How does a small protein hold on to a surface that mixes exposed backbone, oily side chains and negative charge? This site, on a PDZ domain-containing protein from Clupeocephala, presents a strand edge, a short helix and flanking loops, and any polar group buried there needs a partner to replace the water it loses.

The target sequence: MVSPLRKFYFSLCYPDLGLPATNQNWPEAFGFRLGGTGPSYILSVVEGSSAYLAGLQPGDQVVDIEGQDVTNLSTPALIALAQTLKTVPPSIGVVSRIEQVS

The starting minibinder, 84 residues long: SEAERESLRVLRRRANEAIERFERAREEAEREAEREGVPRARYAAMVRIIREGGRYVLVTDLYLVDPGGENATYLLRVFREVQQ

Folding the sequences together gives this model.
């Protein structure tokens, strides 16, 4: 039933490969910006960033970070939480609306 | 269920979009490398749909691969599910 295990490699054209060593400047240092006052959504994604390559899209609603439900957090609270996390970058979960087209 | 089938259809579409995005990035990277004559570290992505807690989840893992292809460093995990 569920199977599409697709693995592919590609050469990074640009930008620079440097990832931040800390979450102090999450999310902008990782290539995306948040919008909304709570719940938070992806406002924009820098083309070619790690966020872009991982498939983040404008309009996605952020619902999870490192296993914590953040749907009830304000955007400033989400950013503050992310900056306390040990994993760099933190794993994030997003929700896309069915039949929504931007 | 019908909701589960709809979610799977949506997630498969999103998975294909992610794959196309990586393929486009690969093509651009190859073009740039040819123009600049400089090898670059590569991104690798694994895109999969899994079932968790009775719902389908699309998972994308992104890795940085050393130019020699020997080591992969984890960069990011994004998981995505469909809002009903």
């Amino acid at each position: 039933m569920v199977s599409p295990l697709r693995k592919f490699y590609f050469s990074l054209c640009y930008p620079d490969l440097g990832l931040p060593a800390t979450n102090q400047n999450w999310p902008e240092a990782f290539g995306f910006r948040l919008g909304g006052t709570g719940p938070s959504y992806i406002l924009s994604v820098v083309e070619g960033s790690s966020a872009y390559l991982a498939g983040l899209q404008p309009g996605d609603q952020v619902v999870d970070i490192e296993g914590q439900d953040v749907t009830n957090l304000s955007t400033p609270a989400l950013i503050a939480l992310a900056q306390t996390l040990k994993t760099v970058p933190p794993s994030i979960g997003v929700v896309s609306r069915i039949e929504q087209v931007s | 269920s019908e909701a589960e089938r709809e979610s799977l259809r949506v997630l498969r579409r999103r998975a294909n979009e992610a794959i196309e995005r990586f393929e486009r990035a690969r093509e651009e990277a190859e073009r740039e490398a040819e123009r600049e004559g400089v090898p670059r570290a590569r991104y690798a992505a694994m895109v999969r749909i899994i079932r968790e807690g009775g719902r389908y989840v699309l998972v994308t893992d992104l890795y940085l691969v050393d130019p020699g292809g020997e080591n992969a460093t984890y960069l990011l995990r994004v998981f995505r599910e469909v809002q009903q």

All structures and binding effects here are computed, and none is measured. The binder begins with its third strand paired to the target strand running from I92 to S96, while its first helix and its sheet meet the target helix from S50 to A54. Each round makes replacements in the working design, the best binder so far, and is judged against it.

Is predicted binding preserved in the R21M+R80Y variant? No, it is reduced. Binder R21 hydrogen-bonds to the backbone of target Y52 and L56, while binder R80 forms a salt bridge with target D60 and hydrogen-bonds to G55 and S96. Losing these polar links is a plausible cost, but the variant cannot be placed reliably on the target, and neither replacement can be blamed alone. We keep the starting design.

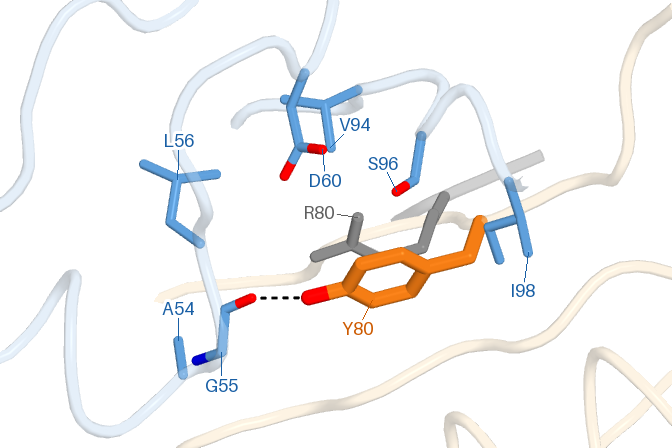
R80Y is shown near target G55, D60, V94 and S96, with the old side chain gray, the new one orange and target residues blue. Here and below, any dashes link polar atoms that lie close in one sampled model; the text goes by what most predictions agree on, which may be fewer bonds.

Does I49V+R77S make the binder bind better? No, it is predicted to bind worse. Binder I49, in the first strand, only grazes target S3 and P4. Binder R77 rests against target S91 and pairs its backbone with I92. Serine could keep that pairing but offers less surface, although without a dependable model of the complex this remains conjecture.

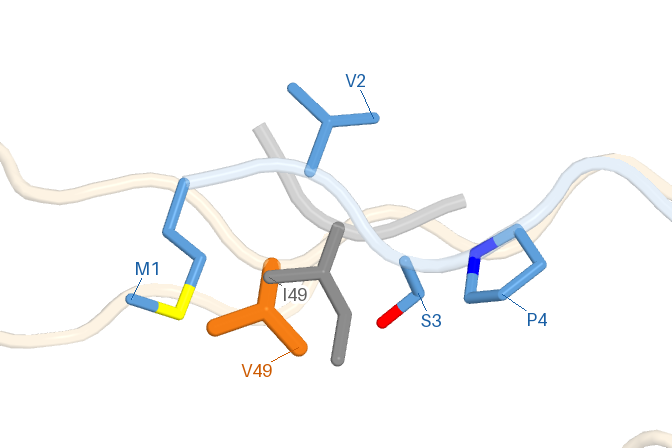
I49V is shown beside target M1, V2, S3 and P4.

Does binding survive R26V+V47E intact? No, it weakens in the prediction. Binder R26 leans from the helix onto target F10, and binder V47, in the first strand, brushes target R6 and F8. Valine shortens the reach of one position and glutamate puts charge at the other. Either might hurt, but the variant's placement is too uncertain to say.

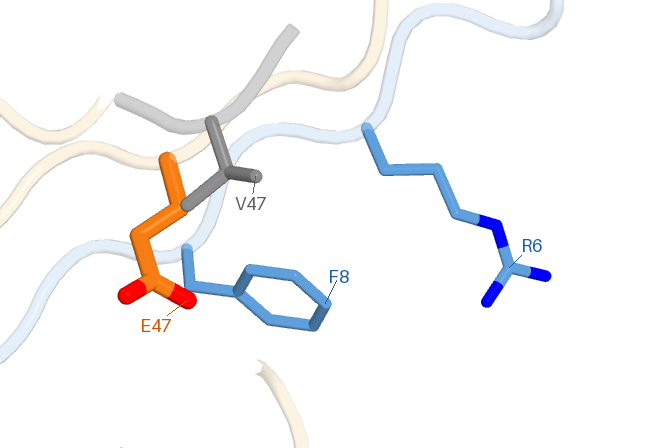
V47E is shown with target R6 and F8.

Is predicted binding preserved with Y43P+E81R? Preserved and greatly improved. In the binder's third strand, R81 keeps the backbone hydrogen bonds to target V94 and S96 and adds a salt bridge to D64, an acid that glutamate would tend to repel. In the first strand, proline gives up the tyrosine's contacts with target L12, S50 and L53, while elsewhere binder Y74 gains contact with target V88 and P89. The charge match is an attractive explanation, though the proline may contribute too. Both replacements enter the working design.

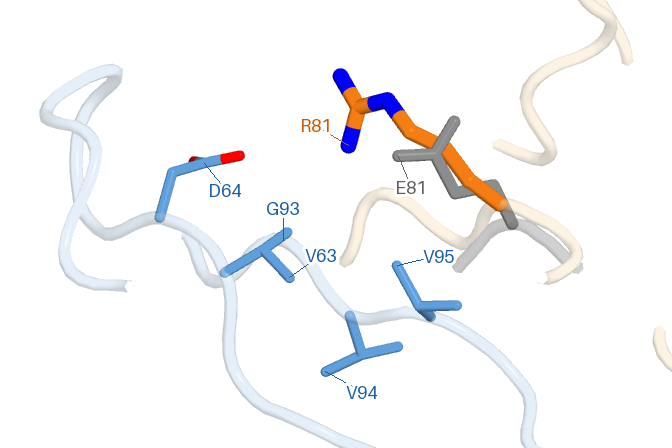
E81R is shown with target D64, V94 and V95.

Does Y74L+R80I improve binding? Yes, predicted binding goes up. In the binder's third strand, L74 largely lets go of the target loop from T87 to P89. Binder I80 keeps a nonpolar contact with target V94 but surrenders the arginine's bonds to G55, D60 and S96. The binder shifts, and its helix residue R14 now bonds to those same partners, which may explain why R80 can be spared. We carry both replacements forward without knowing their separate shares.

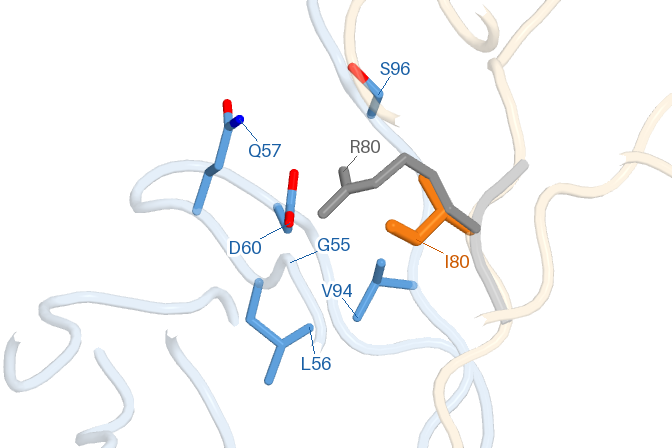
R80I is shown among target G55, D60, V94 and S96.

Does binding come through T60Q+L75F intact? No, it is predicted to weaken sharply. In the binder's second strand, Q60 keeps the hydrogen bond to the backbone of target A54 but loses threonine's snug fit against that residue. Binder L75 lies along target L17, G18 and L19, whereas phenylalanine touches L19 and S50. The binder also moves, suggesting that one or both larger side chains fit poorly.

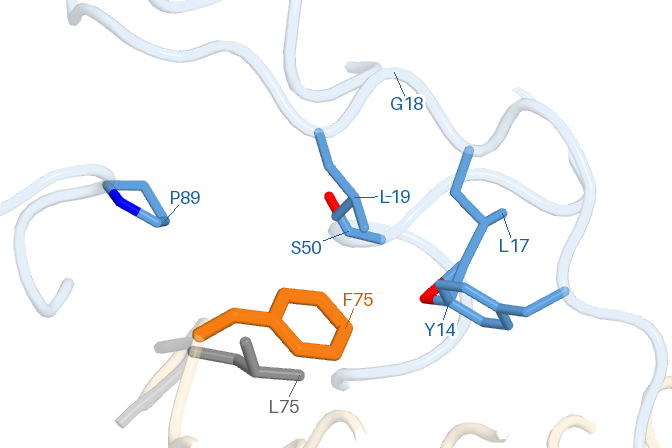
L75F is shown with target L17, G18, L19 and S50.

Is binding preserved in the T73W+R81T variant? No, the computed binding is reduced. Binder T73 touches target L19, while tryptophan merely skims target R6. Binder T81 retains the strand pairing and adds a hydrogen bond to the backbone of target V94, but the salt bridge to D64 is gone. That fits a role for positive charge here, although the tryptophan may share the blame.

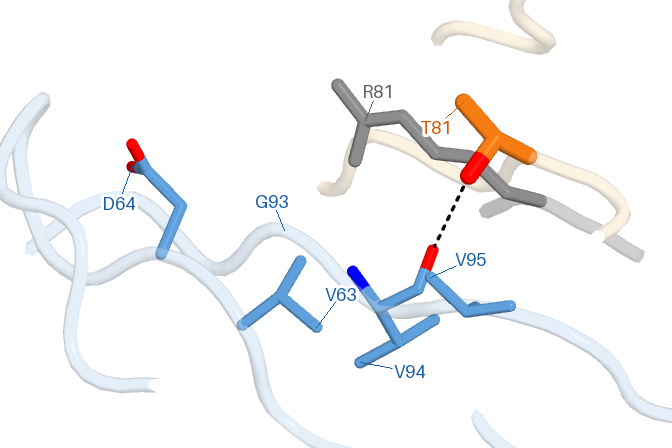
R81T is shown beside target D64, V94 and V95.

Does L76R make for a better binder? No, it is predicted to bind far worse. This third-strand leucine nestles among target S50, A51, A54 and I92. Arginine makes hydrogen bonds to target S50 and the F30 backbone, yet loses I92 as the binder shifts. The likely lesson is that new hydrogen bonds need not repay the cost of pushing a charge into a largely nonpolar space.

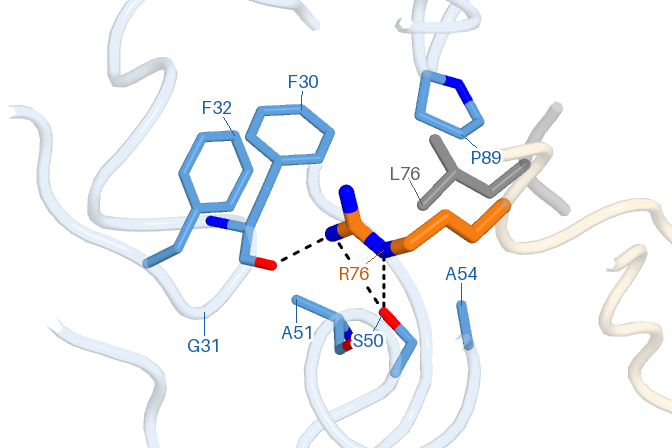
L76R is shown with target F30, S50, A51 and A54.

Does binding survive F79R? Yes, it is essentially intact in the prediction. The binder trades phenylalanine's contact with target S91 for a salt bridge to D64, and its backbone bonds to target I92 and V94 persist. Binder R81 already engages that acid, so perhaps another arginine has little to add. The working design keeps F79.

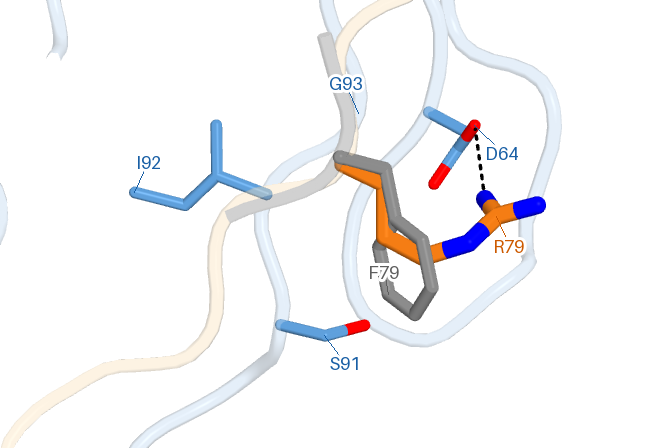
F79R is shown near target D64, S91 and I92.

Is predicted binding preserved with R14D? No, it is greatly reduced. Binder R14 reaches from the helix to form a salt bridge with target D60, hydrogen-bond to S96 and the G55 backbone, and lie against Q57. Aspartate scarcely reaches target S96. It appears too short to serve this network, and it carries the same charge as target D60.

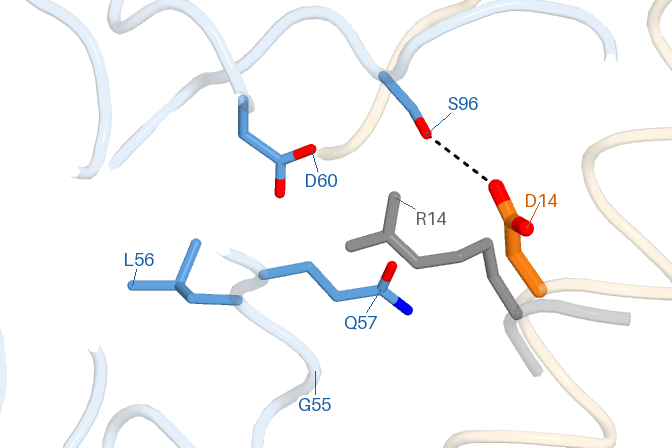
R14D is shown with target G55, Q57, D60 and S96.

Does R14Y+Q84Y strengthen binding? No, modelled binding is much worse. Binder Y14 touches target Q57 and S96 and hydrogen-bonds to D60, but the salt bridge and the hydrogen bonds to G55 and S96 disappear, and the binder shifts. Its terminal position 84 makes no lasting contact in either form, so the lost arginine is the likelier cause.

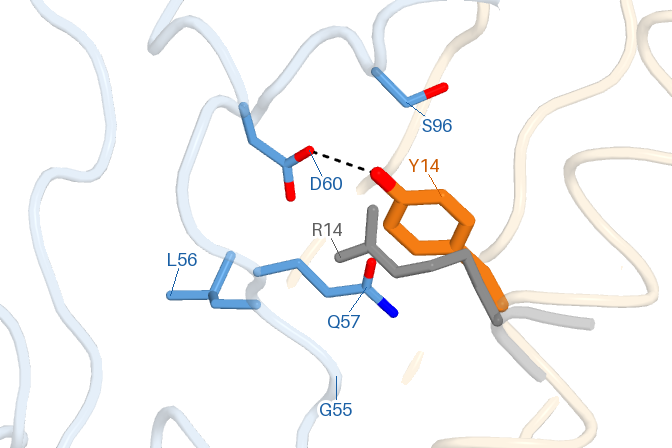
R14Y is shown among target G55, Q57, D60 and S96.

Does binding survive T73E+Q83A intact? No, it is expected to weaken. Binder E73 withdraws from target L19, and A83, in the binder's tail, keeps only a trace of glutamine's contact with target V95. The binder also settles differently, and its L75 loses target G18. A carboxylate may be a poor neighbour for the target's leucine, but this round alone cannot separate the replacements.

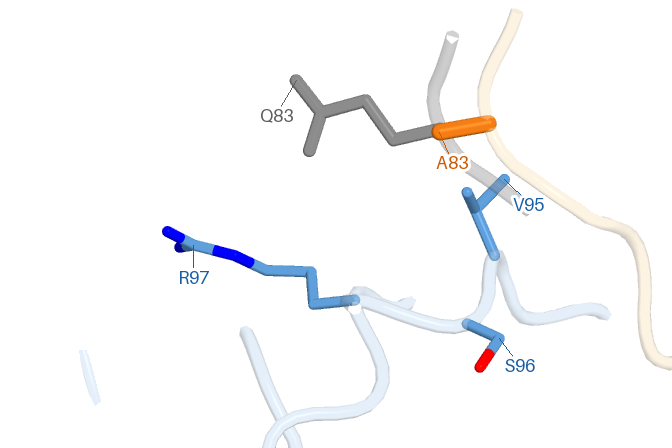
Q83A is shown with target V95, S96 and R97.

Is binding preserved in the L62I+V82F variant? Yes, the prediction is essentially unchanged. In the binder's second strand, I62 keeps target L53 and exchanges S50 for A54. Binder F82 reaches target R97 and I98, where valine only brushed V95. The added contact brings no clear net benefit, and neither replacement is kept.

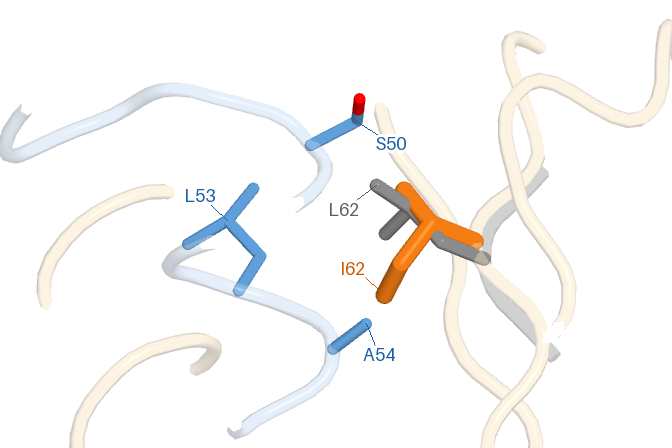
L62I is shown against target S50, L53 and A54.

Does L64R+F79R make the binder bind better? No, predicted binding stays about the same. In the binder's second strand, R64 turns a glancing touch on target L17 into closer contact and a hydrogen bond to its backbone. Binder R79 again swaps target S91 for a salt bridge with D64. These polar gains may only offset the cost of shedding water, and the working design stands.

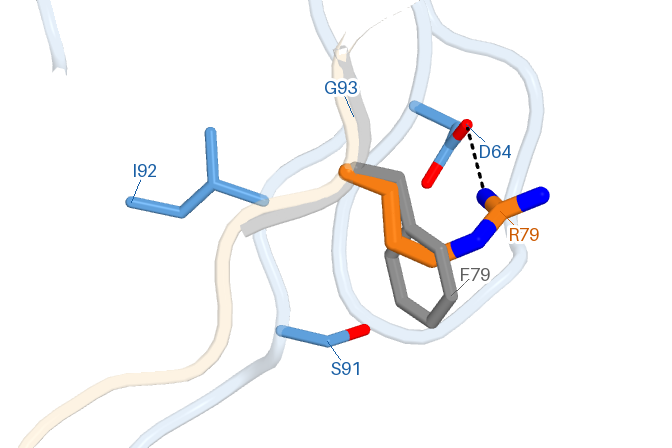
F79R is shown with target D64, S91, I92 and G93.

Does binding come through E6R+Q83A intact? Yes, computed binding is about level. Binder E6, in the helix, hardly meets target Q100, and arginine finds no regular partner. Binder A83 loses the contact with target V95 but makes a backbone hydrogen bond to S96. Since Q83A is tolerated here, T73E becomes the stronger suspect in the earlier pairing. Neither replacement is carried forward.

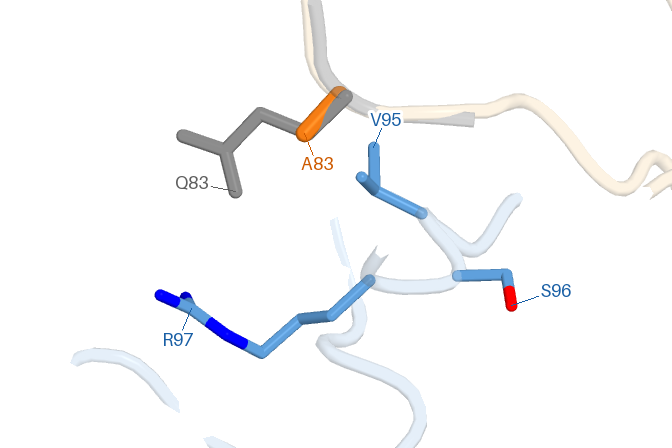
Q83A is shown beside target V95, S96 and R97.

Is predicted binding preserved with R14K+A25G? No, it falls steeply. Binder K14 keeps the positive charge but hydrogen-bonds only to target Q57, abandoning G55, D60 and S96. Binder G25 loses alanine's contacts with target Y14 and L53, and glycine may also loosen the helix. Both could matter, but the contacts suggest that lysine cannot stand in for arginine's broad, flat array of donors.

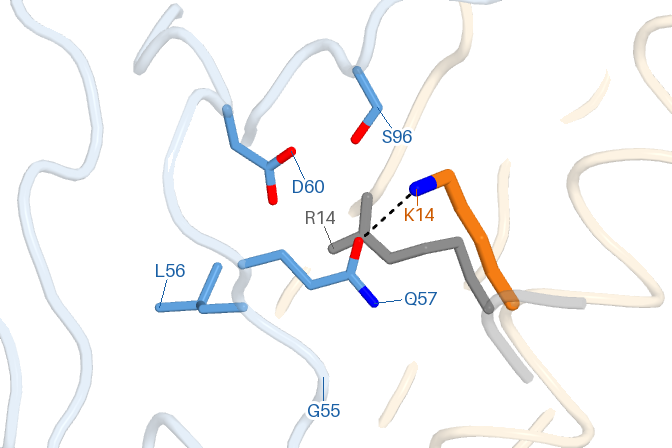
R14K is shown near target G55, Q57, D60 and S96.

Does F22V improve binding? Yes, predicted binding goes up. In the working design, this helix phenylalanine makes only marginal contact with target L53, whereas valine sits against it. The compact branched side chain seems to fit the available space better than the ring does. F22V joins the working design.

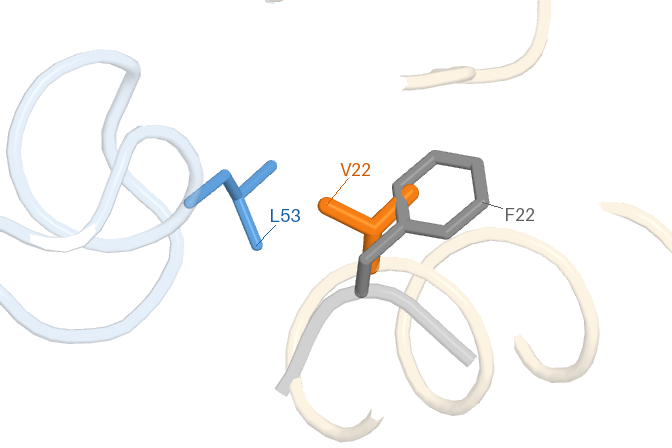
F22V is shown with target L53.

Does binding survive L75E intact? No, it weakens in the prediction. Binder L75 spans target L17, G18 and L19, but glutamate retains only L19. The binder shifts, and its T73 loses hold of target L19. This oily loop appears to suit leucine better than an acid, so L75 stays.

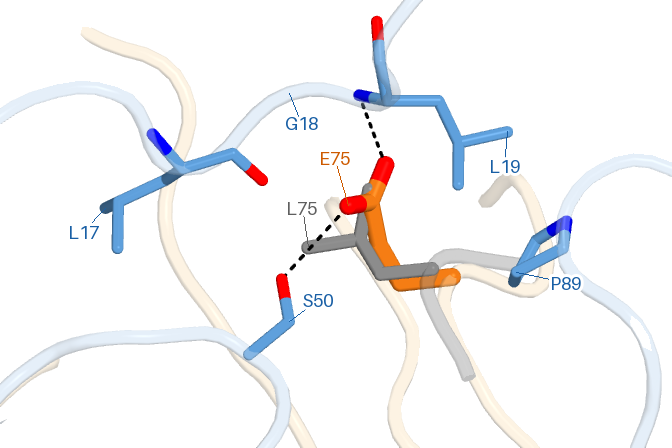
L75E is shown beside target L17, G18 and L19.

The best design of the series carries F22V+Y43P+Y74L+R80I+E81R. It is predicted to bind far better than the start, and its interface is modelled with confidence.

Its sequence: SEAERESLRVLRRRANEAIERVERAREEAEREAEREGVPRARPAAMVRIIREGGRYVLVTDLYLVDPGGENATLLLRVFIRVQQ

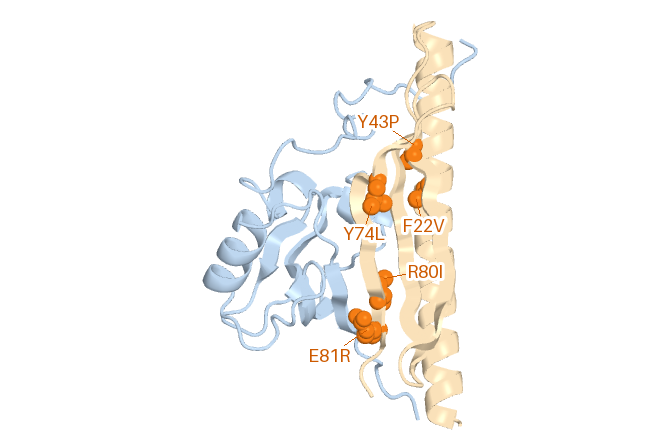
The whole final complex is shown with the target pale blue, the binder pale orange and side chains that differ from the start as orange spheres.

What, then, does this target want? The predictions favor a binder strand whose backbone, at positions 77, 79 and 81, pairs with target I92, V94 and S96. They favor arginine at binder position 14, facing target D60 and its neighbours, since every variant that replaces it fares far worse. They also favor arginine at 81, facing target D64, though that evidence comes from paired replacements.

Around these polar anchors, the predictions favor modest, mostly nonpolar binder side chains: V22 against target L53, T60 against target A54, L75 along the target's L17 to L19 loop, L76 between the target's helix and strand, and I80 against target V94. They argue against an acid at binder position 75 or an arginine at 76 and, less certainly, against extra bulk at 60 and 75 or an acid at 73. A further salt bridge from binder position 79 earns nothing clear, and neither do the changes tried near the binder's ends.